# Interface edits in a minibinder against acyl-coenzyme A thioesterase THEM4

Target, THEM4 from Gordonia: MVPDELDVLERHPKTSEPGELMRPHNMTCFGCGPESPHGLHLEMYAGEGFSVDAKMPVQQWMEGGPGVIHGGILSSAFDDVMGMTPRLIGPAAVTAHLQVDFLQPIPVGKTLHLHAEILGKQRRKIYVEGVAHLGDPERPVARANGLFVQIDVRAHFADHVENSAKAAEYLGGKPQL

Starting minibinder, 64 residues: MFNFTDEEAKKIFRKAHDEYLDYLGVSEEDAEEIMEEYSPERLMLFIASVAGVSEKEFEEAKNQ

Here is the predicted structure of the unmutated complex.
Amino acid sequence: MVPDELDVLERHPKTSEPGELMRPHNMTCFGCGPESPHGLHLEMYAGEGFSVDAKMPVQQWMEGGPGVIHGGILSSAFDDVMGMTPRLIGPAAVTAHLQVDFLQPIPVGKTLHLHAEILGKQRRKIYVEGVAHLGDPERPVARANGLFVQIDVRAHFADHVENSAKAAEYLGGKPQL
Amino acid sequence: MFNFTDEEAKKIFRKAHDEYLDYLGVSEEDAEEIMEEYSPERLMLFIASVAGVSEKEFEEAKNQ
């Protein structure tokens, strides 16, 4: 999956310093938006190098099978934490591929520790690894691999902002479901 | 309730571009075309939707 030839990576001069809370993708992002009414509300911290960390308490509403996290919720958390790592190097990127290995059941009431790290970049393709554990990094409960693609923000989002959850506030329009 | 003039909205968008959008990959050429094409409300919506900028940050930018 990761190509043999990779670009040299550099942190963008304006990105968060290690240990700093990172700005959310947007205020209503399902994963990290503080204003998302039904989202995960992840708070993500820049790590050393090209890594991002988050903690997510597993709440009862997140269950899939009884008393354990829904695989889709876990996948959304990985997508968001891993999708934040491109912000460390600059231009916005979107998810092109996400693969999640579910290694252990993750009980409601535990806190999930997510760590994501850029493995490498080739042109606009950013390869990212995610690992999740319940407090012991040597005992992962899930792993993820993702491909994120840097995009032209205008071309990718500009025609769709009127569908945003914020559109009614700014334009008088209503979000579509 | 949203009452920015064209000039106020463009001023805010230029600040947002300098601080956030250029970093995210919105080129100066795209920024100029966006400012020329979009209404004030759509400019603010674009920033809010793309860059994770809060309403408080908009108000602070407007006052500078």
């Amino acid at each position: 999956m990761v190509p043999d030839e990779l670009d040299v990576l550099e942190r963008h001069p304006k990105t968060s310093e290690p240990g700093e809370l990172m700005r959310p993708h947007n205020m209503t992002c399902f994963g990290c938006g503080p204003e998302s009414p039904h989202g995960l509300h992840l708070e993500m911290y820049a790590g050393e190098g090209f890594s991002v960390d988050a903690k997510m308490p597993v709440q009862q509403w997140m269950e899939g099978g009884p008393g354990v996290i829904h695989g889709g919720i876990l996948s959304s958390a990985f997508d968001d934490v891993m999708g934040m790592t491109p912000r460390l190097i600059g231009p916005a990127a979107v998810t092109a591929h996400l693969q999640v290995d579910f290694l252990q059941p993750i009980p409601v009431g535990k806190t999930l520790h997510l760590h994501a790290e850029i493995l490498g970049k080739q042109r606009r393709k950013i390869y990212v690894e995610g690992v999740a554990h319940l407090g012991d990094p040597e005992r992962p409960v899930a792993r993820a691999n993702g491909l994120f693609v840097q995009i032209d923000v205008r071309a990718h989002f500009a025609d769709h902002v009127e569908n945003s959850a914020k559109a009614a506030e700014y334009l008088g329009g209503k979000p579509q479901l | 309730m949203f009452n920015f003039t064209d000039e106020e909205a463009k001023k805010i968008f230029r600040k947002a571009h300098d601080e956030y959008l250029d970093y995210l990959g919105v080129s100066e050429e795209d920024a100029e075309e966006i400012m020329e094409e979009y209404s004030p409300e759509r400019l603010m919506l674009f920033i809010a939707s793309v860059a994770g900028v809060s309403e408080k940050e908009f108000e602070e930018a407007k006052n500078q």

In the starting model, binder helix 1 lay against a largely basic patch formed by target H12, K14, T15, R23 and R87. Binder helix 2 presented acidic side chains to target R154, and helix 3 covered a more hydrophobic surface around target V161, A167, Y170 and L171. All structures and binding outcomes described here were computed, and none was measured experimentally.

Each design carried one edit to the baseline, meaning the best design up to that point, and was compared with it. Residues belong to the binder unless identified as the target's.

## Helix 2 and target R154

The E33→L design was predicted to bind more weakly and was set aside. E33 had rested against target R154 and formed a salt bridge with it, which leucine cannot do. Loss of that charge pair was a plausible cause, although the edited binder could not be placed reliably enough to check.

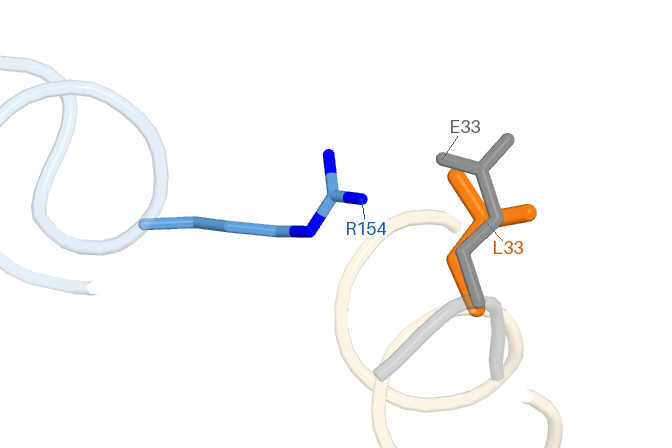
E33→L beside target R154, with the old side chain in gray, the new one in orange and the target in blue. The close-ups each come from a single predicted structure, whose polar contacts are dashed; some don't hold up in repeat predictions, and the text doesn't count them.

## Helix 3 and the following loop

L45→A left predicted binding about the same, and leucine was retained. L45 had touched target V161, K166, A167, Y170 and L171. Alanine still reached the last three, while binder F46 picked up target V161, which may have offset the smaller side chain.

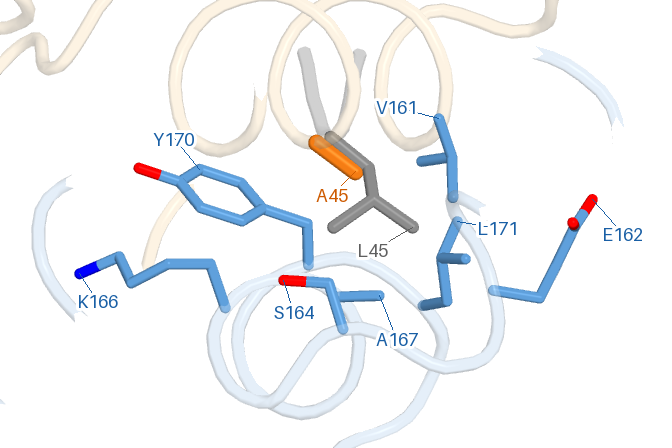
L45→A among target V161, K166, A167, Y170 and L171.

The M44→F design was expected to be neither a stronger nor a weaker binder and was not adopted. Both side chains lay against target Y170, so the aromatic ring found no additional partner. Among several shifts elsewhere, binder L45 lost its own contact with that tyrosine.

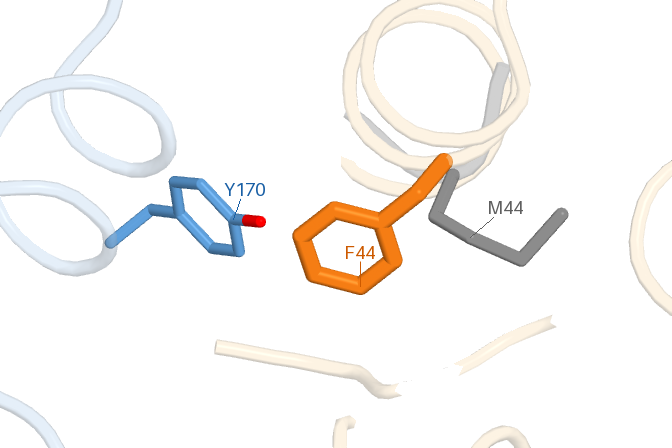
M44→F beside target Y170.

With A51→F, predicted affinity was essentially unchanged, and the baseline stood. A51, at the end of helix 3, had only grazed target R23, P24 and H25. The edited complex was too uncertain to show where the ring went.

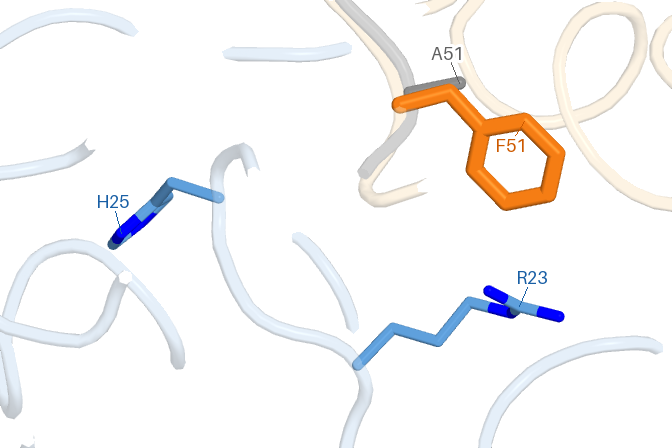
A51→F near target R23 and H25.

S54→R was predicted to bind about as well as the baseline and was not kept. The loop serine had scarcely reached target M27, whereas the longer arginine packed against it. This peripheral gain came with rearranged hydrogen bonds around target R23 and R87 and apparently brought no net benefit.

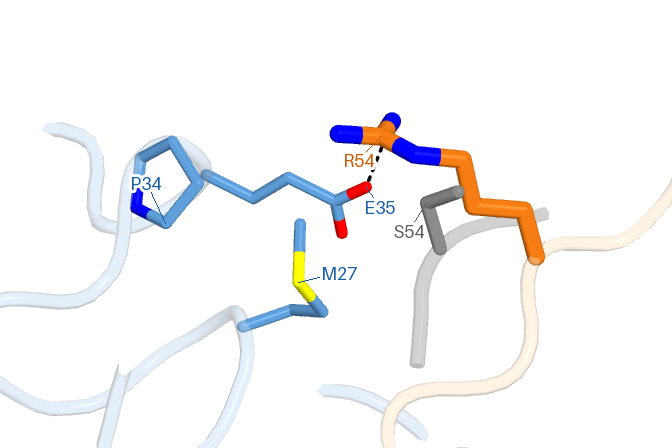
S54→R with target M27, P34 and E35.

A51→H made no appreciable difference to expected affinity, so alanine stayed. Histidine turned a marginal contact into a hydrogen bond with target R23, but binder Y20 switched its hydrogen bond from that arginine to target R87, and binder D30 lost its salt bridge to target R154. Together with the phenylalanine result, this suggested that position 51 tolerated rings without profiting from them.

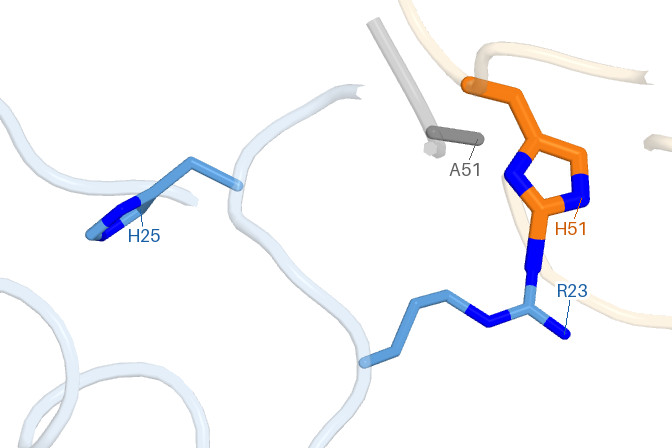
A51→H near target R23 and H25.

## Helix 1 and target R87

The L24→D design was predicted to bind more tightly and became the baseline. Leucine had leaned on target R87 and shared a backbone hydrogen bond with target A92. Aspartate replaced these contacts with a salt bridge to target R87, probably a better match for such a basic patch. Farther away, binder Y38, L45 and F46 all gained packing against target F157, so part of the benefit may have come from a change in how the binder sat.

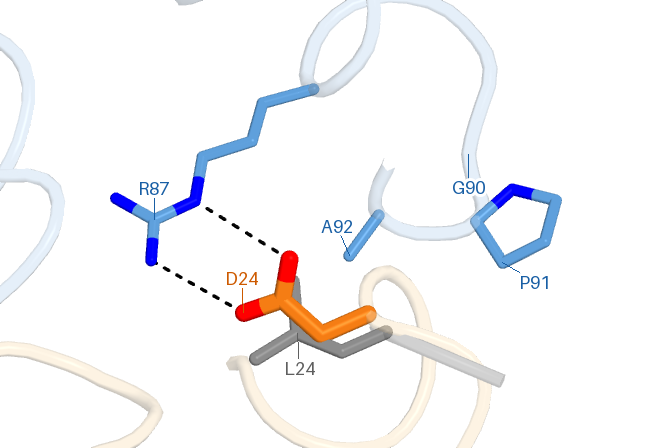
L24→D with target R87, G90, P91 and A92.

Added to this baseline, L21→I was expected to reduce affinity and was dropped. L21 had made no consistent target contact, while isoleucine reached target H12, R87 and G90. However, binder Y38 and L45 came away from target F157. A β-branched residue suits a helix less well than leucine, and it may have shifted the binder at the expense of more useful packing.

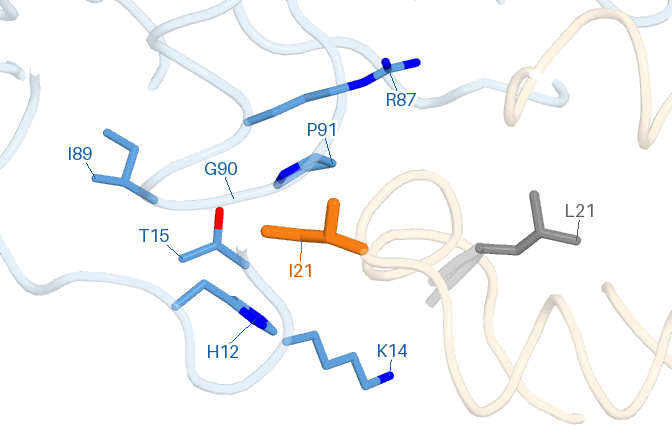
L21→I near target H12, R87 and G90, with the old binder superimposed on the new pose.

## Helix 3 and target Y170

A48→M was predicted to bind far worse and was rejected. The small alanine had fitted against target Y170, and no dependable arrangement emerged with methionine. The longer side chain may have been hard to accommodate as this baseline sat, but there were no contacts to confirm that.

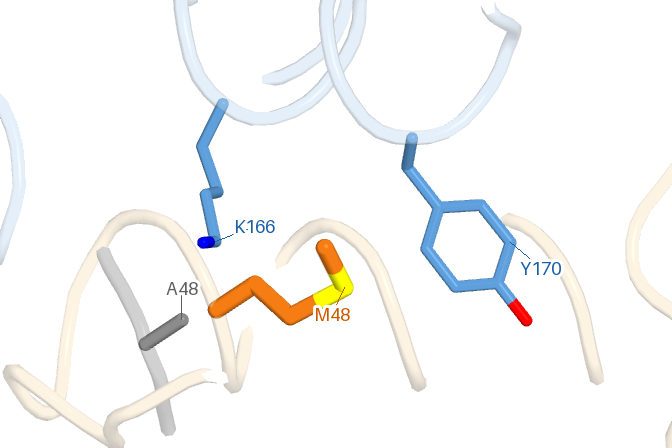
A48→M beside target K166 and Y170.

## Helices 1 and 2 and their connecting loop

The Y23→Q design was expected to be a much stronger binder, and the baseline thereafter carried both Q23 and D24. Tyrosine had packed against target H12, K14 and R87. Glutamine lay against target H12 and T15 and formed hydrogen bonds with target T15, target R23 and the backbone of target R87.

Its slimmer, flexible side chain, whose amide can both donate and accept hydrogen bonds, appeared to suit this polar patch and to let other residues settle. Binder D24 gained a salt bridge to target R23, the backbone of binder Y20 bonded to the same arginine, and binder A48 formed a backbone hydrogen bond with target M27. Binder E57 gave up its salt bridge to target R23.

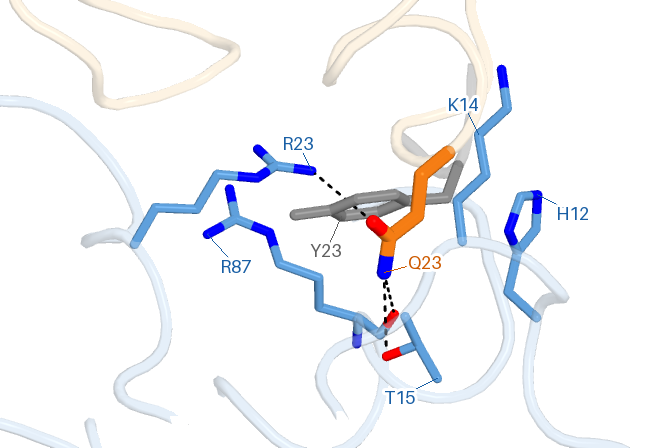
Y23→Q among target H12, K14, T15, R23 and R87.

D30→F was predicted to bind much more weakly and was discarded. Phenylalanine preserved the packing against target R154 and added target A158, but it removed the aspartate's salt bridge to the arginine. Binder Q23 also lost its hydrogen bond to target R23. The extra hydrophobic contact seemed a poor substitute for these polar interactions.

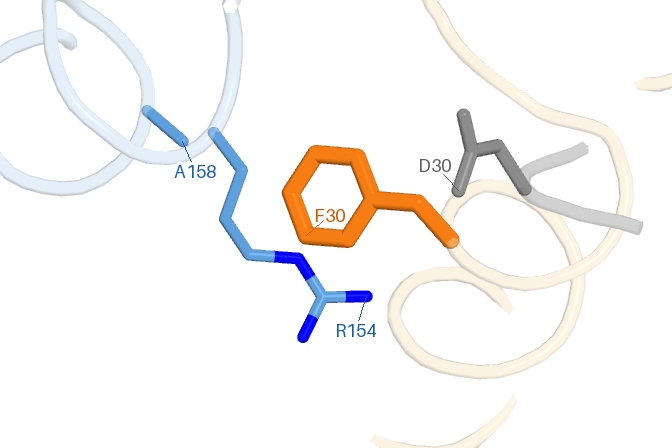
D30→F with target R154 and A158.

Tried again in the Q23 background, L21→I was expected to reduce affinity sharply, and leucine remained. L21 still had no persistent partner on the target, and the edited binder could not be positioned with confidence. The two results at this position suggested that leucine mattered indirectly, perhaps by supporting the shape of helix 1.

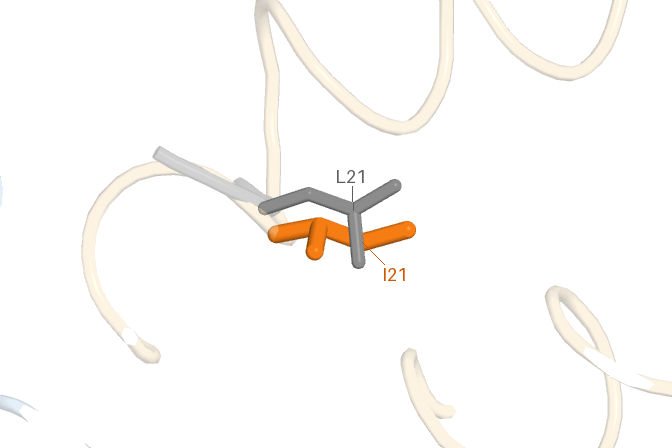
L21→I in binder helix 1.

The G25→L design was expected to be a far weaker binder and was not retained. G25, in the loop after helix 1, had only brushed target P91 and V153, and the leucine variant gave no trustworthy model of the complex. Glycine permits backbone angles that other residues disfavor, so the edit may have distorted the turn next to D24.

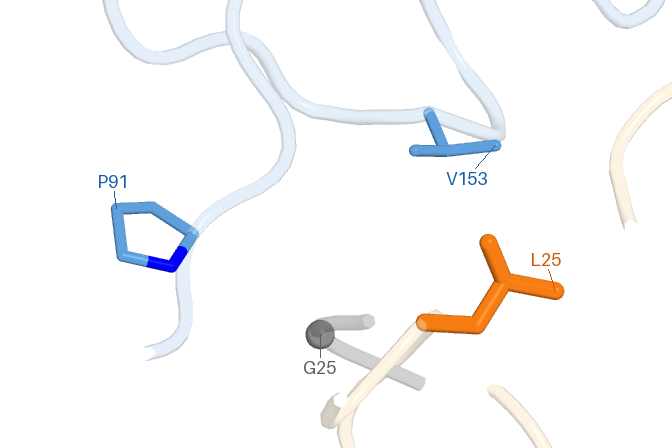
G25→L near target P91 and V153.

## Helix 3 and target M27

When A48→M was repeated on the baseline containing Q23, predicted binding stayed about level, and alanine was kept. Methionine preserved the backbone hydrogen bond to target M27 and added packing against target M27 and Y170, while binder Q23 lost its contacts with target T15. Gains and losses may have cancelled. The contrast with the earlier attempt indicated that the effect of this edit depended on the residue at binder position 23.

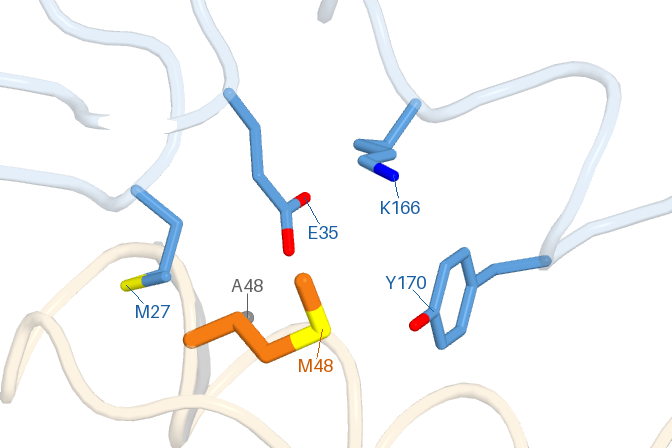
A48→M with target M27, E35, K166 and Y170.

## Helix 1 and target K14 and R23

D18→W was predicted to bind much worse, leaving the baseline in place. The backbone hydrogen bond to target K14 survived, but tryptophan added no contact, and binder Q23 lost its hydrogen bonds to target T15 and R23. Exchanging a negative charge for a bulky ring beside the basic patch probably disturbed this polar network.

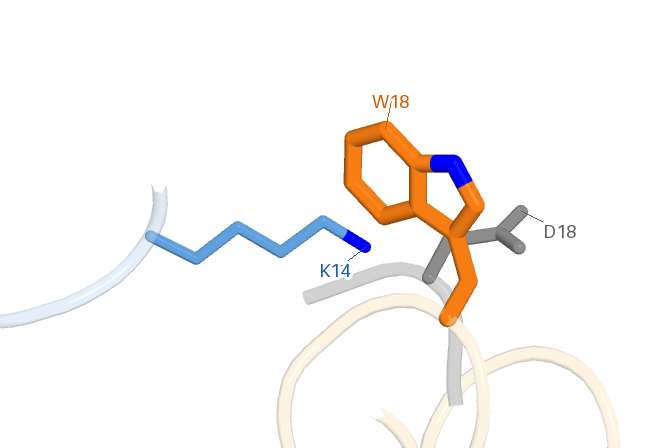
D18→W beside target K14.

The Y20→Q edit was expected to reduce affinity greatly and was not carried forward. Tyrosine had packed against target R23 and bonded to it through the backbone, whereas glutamine lay against target R87. Binder E19 gained a salt bridge to target R23, but binder Q23 and D24 lost their bonds to it. The ring may therefore have held that arginine where its neighbors could engage it.

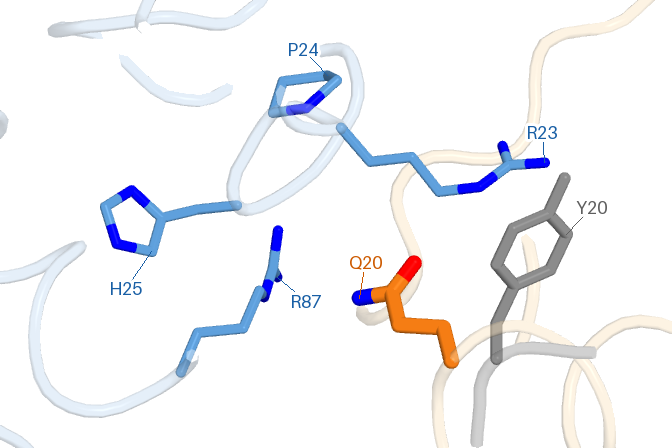
Y20→Q with target R23, P24, H25 and R87.

## Helix 3 and target F157

The S49→M design was predicted to bind better and became the baseline. Serine had packed only against target F157. Methionine kept that contact and extended to target N26 and K166, although binder Y20 lost its backbone hydrogen bond to target R23. The flexible, nonpolar side chain likely filled space that serine had left open.

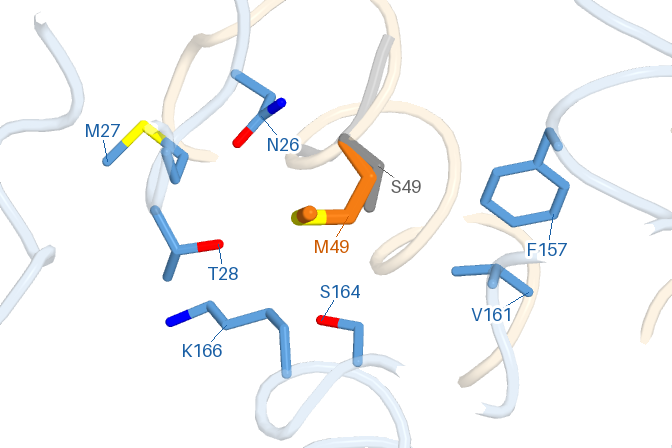
S49→M among target N26, M27, F157, V161 and K166.

## The whole interface

The best design overall combined L24→D, Y23→Q and S49→M and was predicted to bind far more tightly than the starting minibinder.

Final sequence: MFNFTDEEAKKIFRKAHDEYLDQDGVSEEDAEEIMEEYSPERLMLFIAMVAGVSEKEFEEAKNQ

Its interface was modelled with confidence. D24 bridged target R23 and R87, while binder Y38, R42, L45, F46, M49 and V50 gathered around target F157. Q23 packed against target H12 and K14 without the hydrogen bonds seen earlier, so those bonds were an uncertain explanation for its benefit.

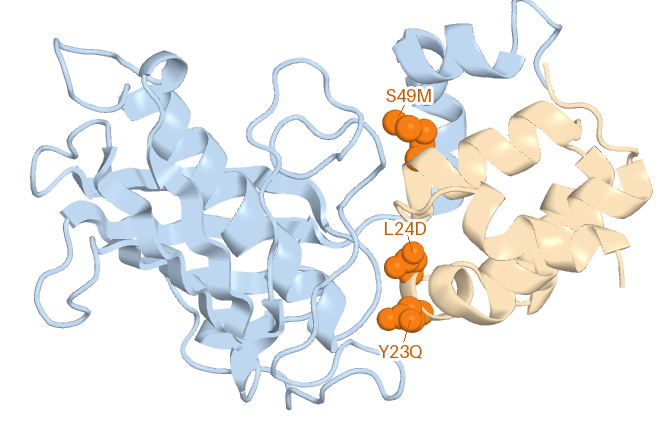
The final complex, with the target in pale blue, the binder in pale orange and side chains that differ from the start as orange spheres.

At the target's basic patch, the predictions favored aspartate at binder positions 18 and 24, glutamine over tyrosine at 23, and tyrosine over glutamine at 20. Opposite target R154, they favored keeping the acidic D30 and E33, which shared that arginine with the untested E37. Across target F157 and Y170, they favored nonpolar packing from helix 3, including methionine at 49, although position 45 tolerated alanine.

Larger side chains at binder positions 44, 51 and 54 offered no predicted gain, and methionine at 48 was neutral at best. The changes to avoid, according to the predictions, were hydrophobic replacements of the acids at 18, 30 and 33, isoleucine in place of L21, and leucine in place of G25, even though L21 and G25 themselves made little contact with the target.